# Reshaping a minibinder against a bacterial DUF488 protein

The starting design was a 77-residue minibinder whose three helices lay against a bacterial DUF488 domain-containing protein.

Target: MQPGKRKIYTLGTSTRTFEEFISLLKSFGIDLIIDVRRFPTSRFEWFKKENLETLLSGESIQYLYMGKEFGGYRSGGYEAYTQSEEFQKALAALKEVSTGRNGAIVCAERFPWKCHRLSIARELEKLKFDVIHIIDEKRTWRPKRRK

Starting design: MTKDDKAEEENYLKVKPALEKIEKGLPYSEEDAKLYLDARASLETNNPHVKKLSDKAVIAKLKKVVAKQEDYFSELQ

On binder helix 1, D4 formed a salt bridge with the target's R110, while E8 rested against the target's F111 and W113, hydrogen-bonding to W113 and pairing with K114. The end of helix 2 and the following loop met the target loop around Y73. Helix 3 brought the binder's V65, K68, Q69 and Y72 against the target's W113.

Every structure here, and every gain, loss or tie, was a computational estimate rather than a measurement. Each design was made from the incumbent, the best design up to that point, and compared with it.

## Helix 1 and the binder's tail

With E8L, K61R and L76M together, predicted engagement of the target waned sharply. The model could not place this binder reliably. Leucine could supply neither E8's hydrogen bond to the target's W113 nor its charge pairing with K114, a plausible cause, though the other mutations may have contributed.

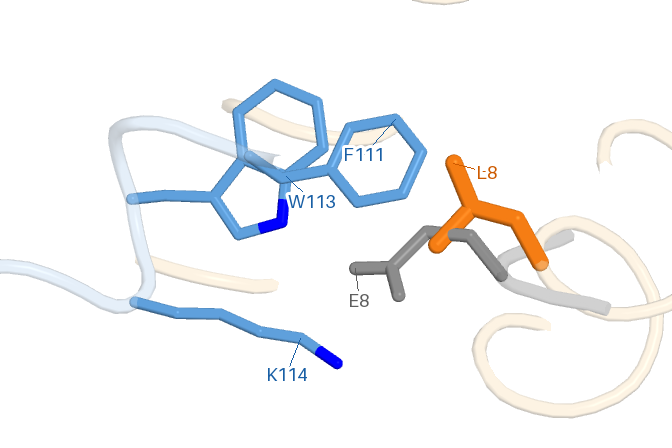
E8L, laid onto the earlier pose, with the old side chain in gray, the new one in orange and the target's F111, W113 and K114 in blue. Throughout, dashed lines are the polar contacts of just the one model drawn; the discussion ignores those that don't recur across predictions.

For L76Y alone, the predicted effect on affinity was detrimental. The leucine had leaned on the target's R139, and with tyrosine no dependable pose emerged. Aromatic rings often stack well on arginine, but this larger, stiffer side chain may not have fitted.

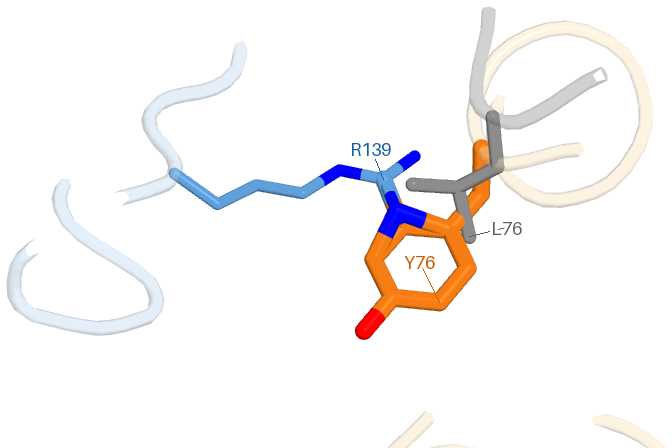
L76Y beside the target's R139.

In the D4H, E10A, K52N design, the modelled interaction was essentially preserved. Histidine traded the salt bridge with the target's R110 for a hydrogen bond and lost touch with F111, while the binder's T45 gained a backbone hydrogen bond to the target's Y73. Positions 10 and 52 stayed off the interface. A negative charge at position 4 seemed dispensable, and the incumbent stayed.

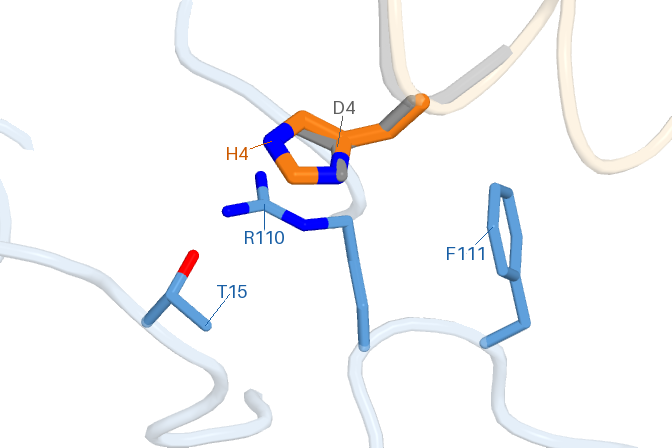
D4H with the target's T15, R110 and F111.

## Around the target's F111, W113 and W141

Against the incumbent, the K68Y design won on predicted affinity and took its place. Tyrosine kept the lysine's contacts with the target's W113, L118 and W141, reached P143 and R146, and hydrogen-bonded to R122. The binder's E75 also gained a salt bridge to the target's R139. A broad, uncharged ring probably suited this hydrophobic patch, fringed with arginines, better than a positive lysine.

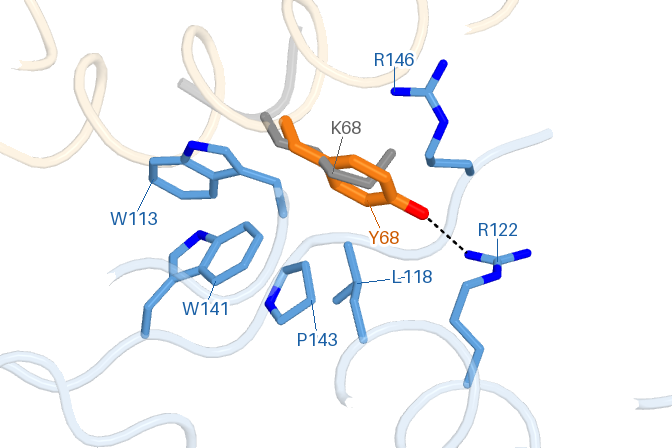
K68Y among the target's W113, L118, R122, W141, P143 and R146.

Together, D4E, E8P and E75Q greatly weakened predicted binding. E4 turned from the target's R110 to T15, proline touched only F111, and Q75 exchanged the R139 salt bridge for a hydrogen bond to the target backbone at R142. The binder's Y68 and Y72 lost contacts too. Proline disrupts helices, so it may have unsettled the wider fit.

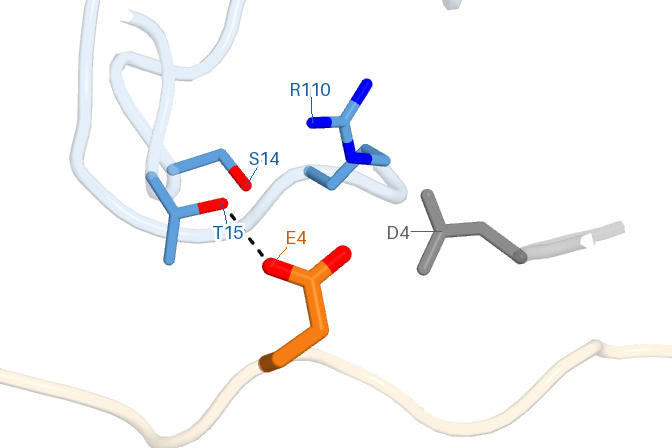
D4E with the target's S14, T15 and R110, the old binder laid onto the new pose.

For the E8R, K64V design, computed engagement fell steeply, and the pose became uncertain. K64 had made no lasting contact. The likelier culprit was arginine, which brought a positive charge to the position that had paired with the target's K114.

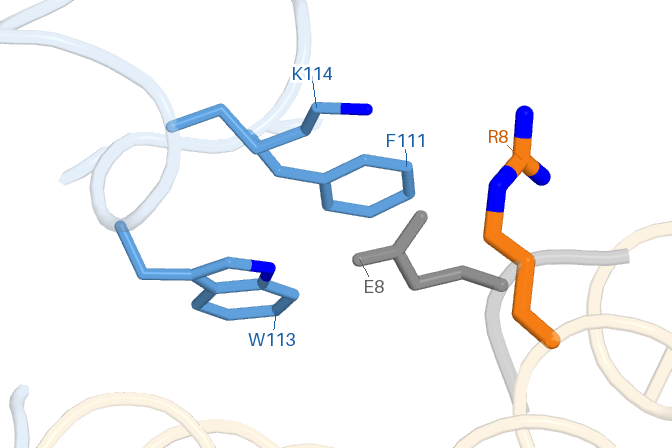
E8R near the target's F111, W113 and K114.

The expected effect of E8F with E75W was strongly detrimental, and no trustworthy placement was found. Both mutations replaced an acid with an aromatic ring, removing the partners of the target's K114 and R139. Any hydrophobic gain apparently failed to compensate.

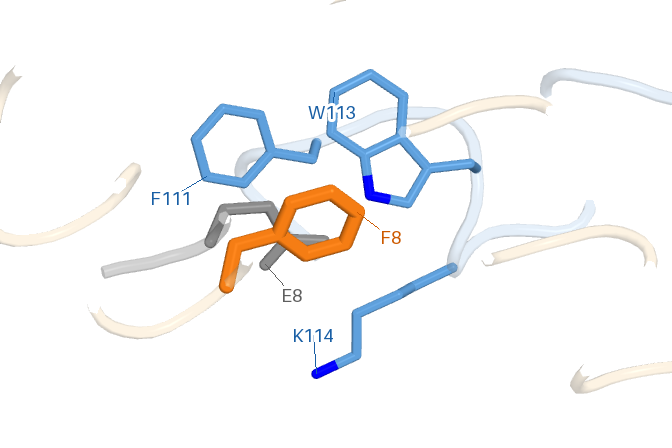
E8F alongside the target's F111, W113 and K114.

In the D5H, E8K, T45E design, the predicted interaction was much weakened, without a settled pose. Histidine removed an acid lying close to the target's D136, which might have eased repulsion, but lysine would have introduced repulsion with K114. What became of T45's backbone bond to the target's Y73 could not be read.

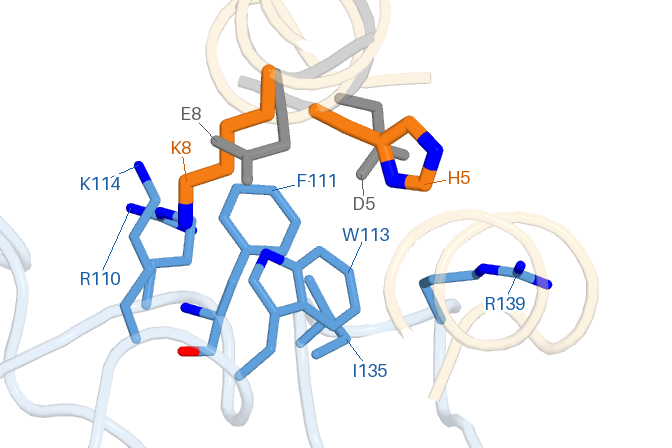
E8K and D5H, laid onto the earlier pose, with the target's R110, F111, W113, K114, I135 and R139.

The E8N, Y68F design lost heavily to the incumbent on predicted affinity, and its position on the target was unresolved. Asparagine was polar but shorter than glutamate and uncharged. Phenylalanine lacked the hydroxyl with which tyrosine could bond to the target's R122. Either loss could have mattered.

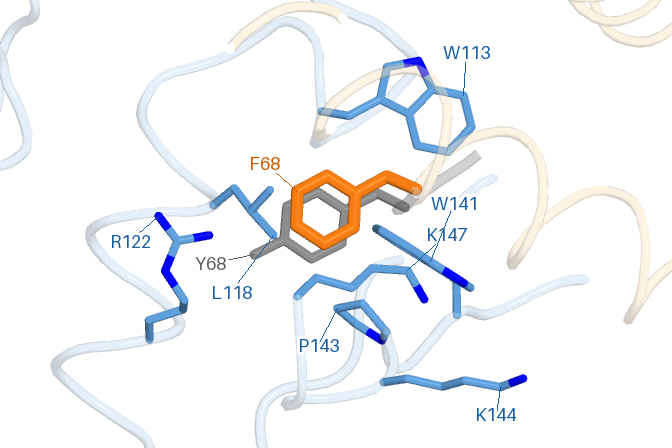
Y68F with the target's W113, L118, R122, W141, P143, K144 and K147.

E8Y by itself severely weakened predicted binding and left no reliable pose. Here position 8 was isolated. Even a ring carrying a hydroxyl could not stand in for glutamate, suggesting that the site needed an acid to link the target's W113 and K114.

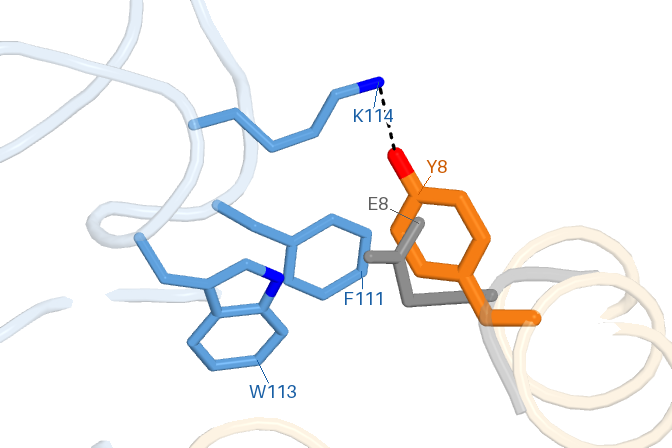
E8Y next to the target's F111, W113 and K114.

With E8S, P48S and K64E, modelled engagement dropped a long way. S8 kept only the contact with the target's F111, S48 let go of Y73, and E64 merely grazed R122. The binder's Y72 and E75 also came away from the target's R139. The small serines seemed unable to fill the places they inherited.

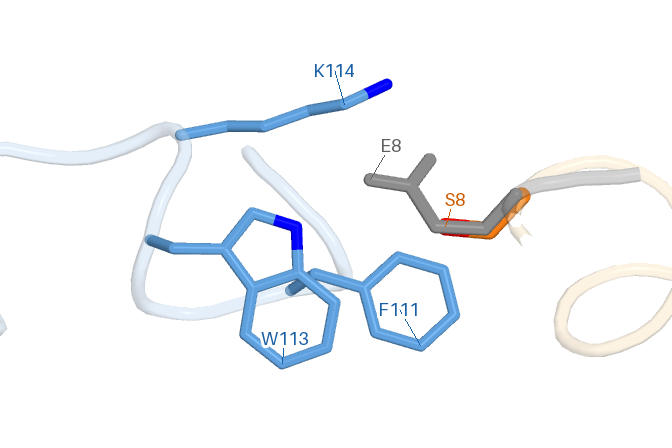
E8S with the target's F111, W113 and K114.

For E8Y, A67M and Y72L combined, the predicted effect was very detrimental, with no credible pose. A67 had been outside the interface, whereas Y72 had spanned the target's F111, W113, I135, R139 and W141, a surface leucine would struggle to cover. But E8Y had caused a large drop alone, so this said little about position 72.

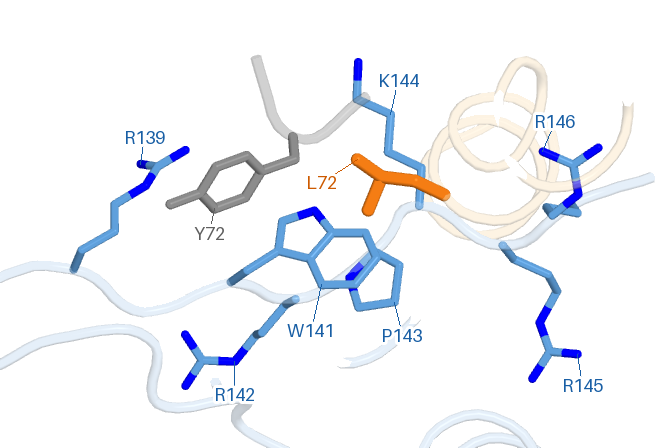
Y72L, laid onto the earlier pose, with the target's R139, W141 and R142 through R146.

## The target's R110 and its Y73 loop

In the D4E, E44V, A60K design, the computed interaction was strengthened, making this the incumbent. E4 kept aspartate's contacts with the target's R110 and F111, including the salt bridge. Positions 44 and 60 made no steady contact, and the binder's E75 lost its bridge to the target's R139. The contacts did not explain the gain.

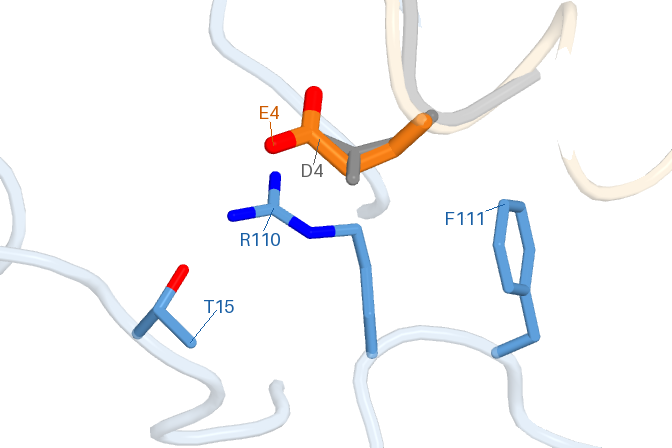
D4E beside the target's T15, R110 and F111.

The T45I, H49D design beat the incumbent on predicted affinity, and both mutations were carried forward. T45 had no steady contact by then, but isoleucine lay against the target's Y73 and bonded to it backbone to backbone. D49 only brushed the target's S75 and G76, where histidine had rested on G76 and G77. Meanwhile the binder's N46 made a backbone bond with the target's Y78, and N47 and P48 reached the target's G77 and R74, respectively. The pair seemed to seat this whole segment better.

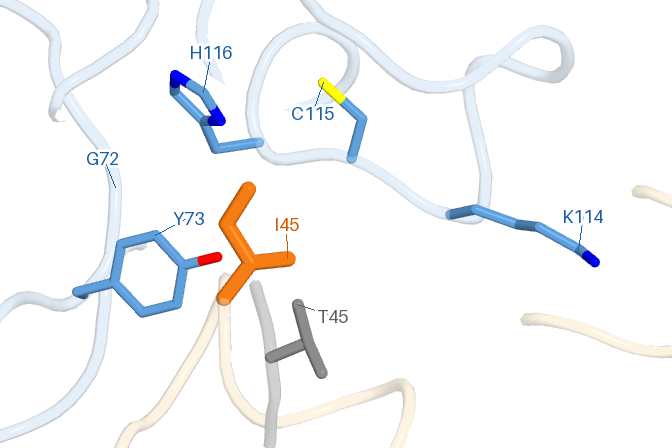
T45I with the target's G72, Y73, K114, C115 and H116, the old binder laid onto the new pose.

E4W, I45Y and P48Y together weakened predicted binding. Tryptophan touched the target's R110 and F111 but gave up the salt bridge. Y45 held on to the target's Y73 and added E109, while Y48 kept Y73 but lost R74 and S75. The binder's Y68 also lost its bond to the target's R122. So many large rings may have been hard to accommodate.

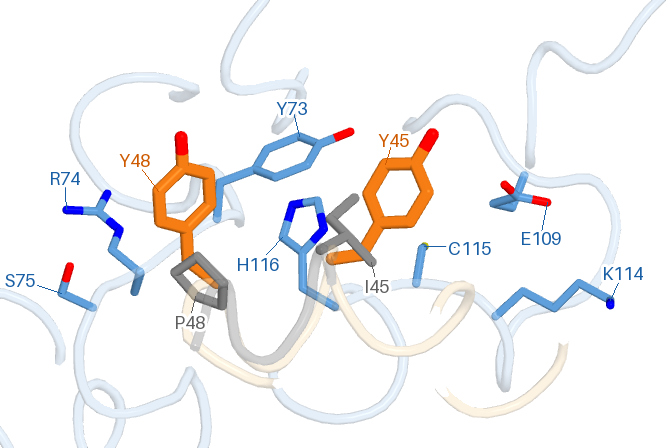
I45Y and P48Y with the target's Y73, R74, S75, E109, K114, C115 and H116.

With E8D and N47E, predicted engagement waned dramatically. E47 still sat on the target's G77. Aspartate retained F111 and the salt bridge to K114, yet lost all contact with the target's W113. Although the mutations were not separated, this suggested that glutamate's extra methylene mattered as well as its charge.

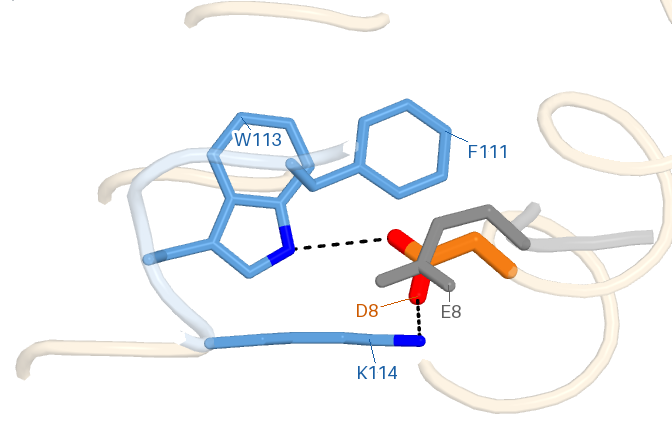
E8D facing the target's F111, W113 and K114.

The expected effect of E4F, P48L and E75N was beneficial, and this design became the incumbent. Phenylalanine lay against the target's R110 and F111, replacing a salt bridge with ring contact. L48 touched the target's Y73 and R74 and formed a backbone hydrogen bond with R74, perhaps because leucine has the amide hydrogen that proline lacks. The binder's V44, I45 and D49 gained contacts with the target's Y73, H116 and S75, respectively, while N75 left the interface. No single mutation could claim the credit.

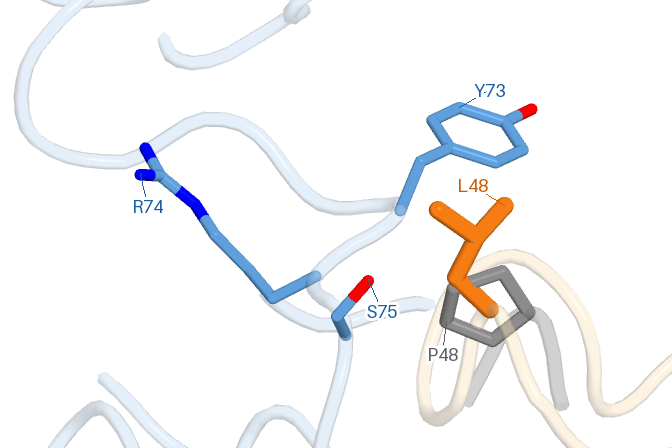
P48L against the target's Y73, R74 and S75.

## Helix 3 and its neighbors

In the D5E, N47K, Y68F design, the modelled interaction was greatly weakened. F68 kept the tyrosine's contacts, and the incumbent already lacked the bond to the target's R122, so the missing hydroxyl was no obvious explanation. E5 added the target's F111 while staying near D136 and paired with R139. K47, however, left the target's G77, and the binder's V44 and I45 came off the target's Y73, I45 also losing H116. That loosening was a plausible cause.

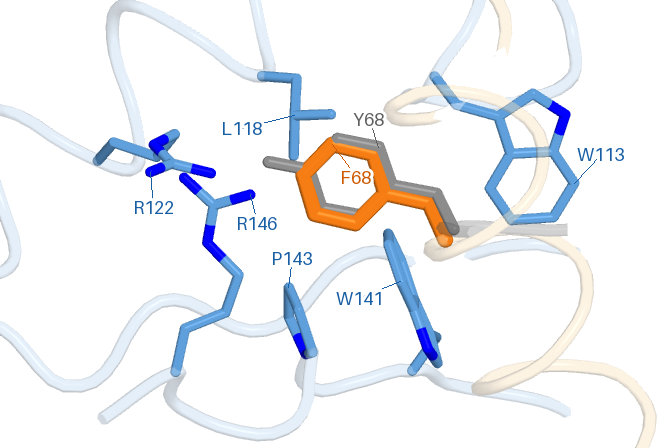
Y68F among the target's W113, L118, R122, W141, P143 and R146.

The F4L, D71E, Y72Q design fell far behind the incumbent on predicted affinity and could not be positioned reliably. It removed the rings at positions 4 and 72, both of which had touched the target's F111. It also lengthened the acid that had hydrogen-bonded to the target's W141 and the backbone of K144. The shares of the damage could not be separated.

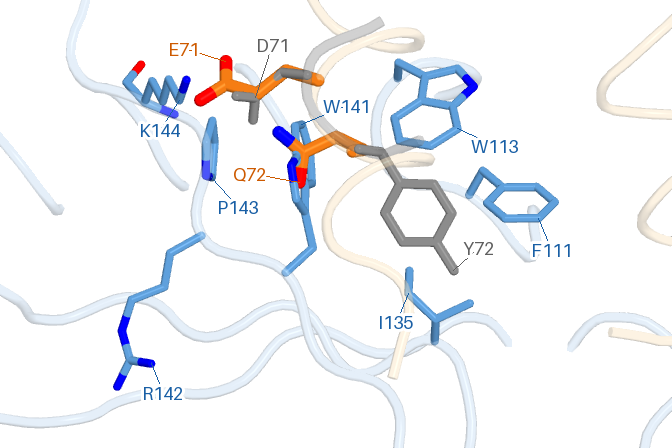
Y72Q and D71E, laid onto the earlier pose, with the target's F111, W113, I135, W141, R142, P143 and K144.

## What the predictions favored

The best design overall carried D4F, E44V, T45I, P48L, H49D, A60K, K68Y and E75N. Its interface was modelled with confidence, and its predicted binding was far better than that of the start.

Final design: MTKFDKAEEENYLKVKPALEKIEKGLPYSEEDAKLYLDARASLVINNLDVKKLSDKAVIKKLKKVVAYQEDYFSNLQ

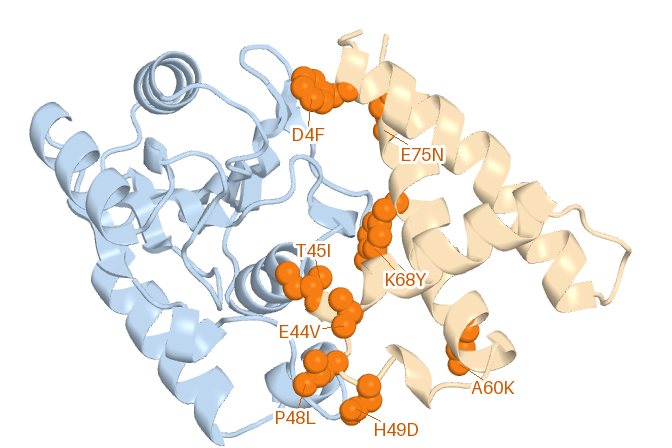
The final complex, with the target in pale blue, the binder in pale orange and the side chains that differ from the start as orange spheres.

Above all, the predictions favored glutamate at binder position 8, long enough to hydrogen-bond with the target's W113 while pairing with K114. Every design that replaced it fared far worse, although only tyrosine was tried alone. They also favored tyrosine at 68, the one gain traced to a single mutation, covering the target's W113, L118 and W141. The best design kept Y72 on the adjoining aromatic surface and D71 bonded to the target's W141, though neither was tested separately.

Along the target's Y73 loop, the predictions favored medium-sized hydrophobic residues at binder positions 44, 45 and 48, supported by backbone hydrogen bonds, with evidence only from combined mutations. Position 4 was more tolerant, accepting an acid, histidine or phenylalanine beside the target's R110. The things to avoid were any other residue at 8, tyrosine at 76 and, less certainly, large rings at 45 and 48, charges at 47, phenylalanine at 68 and loss of the ring at 72.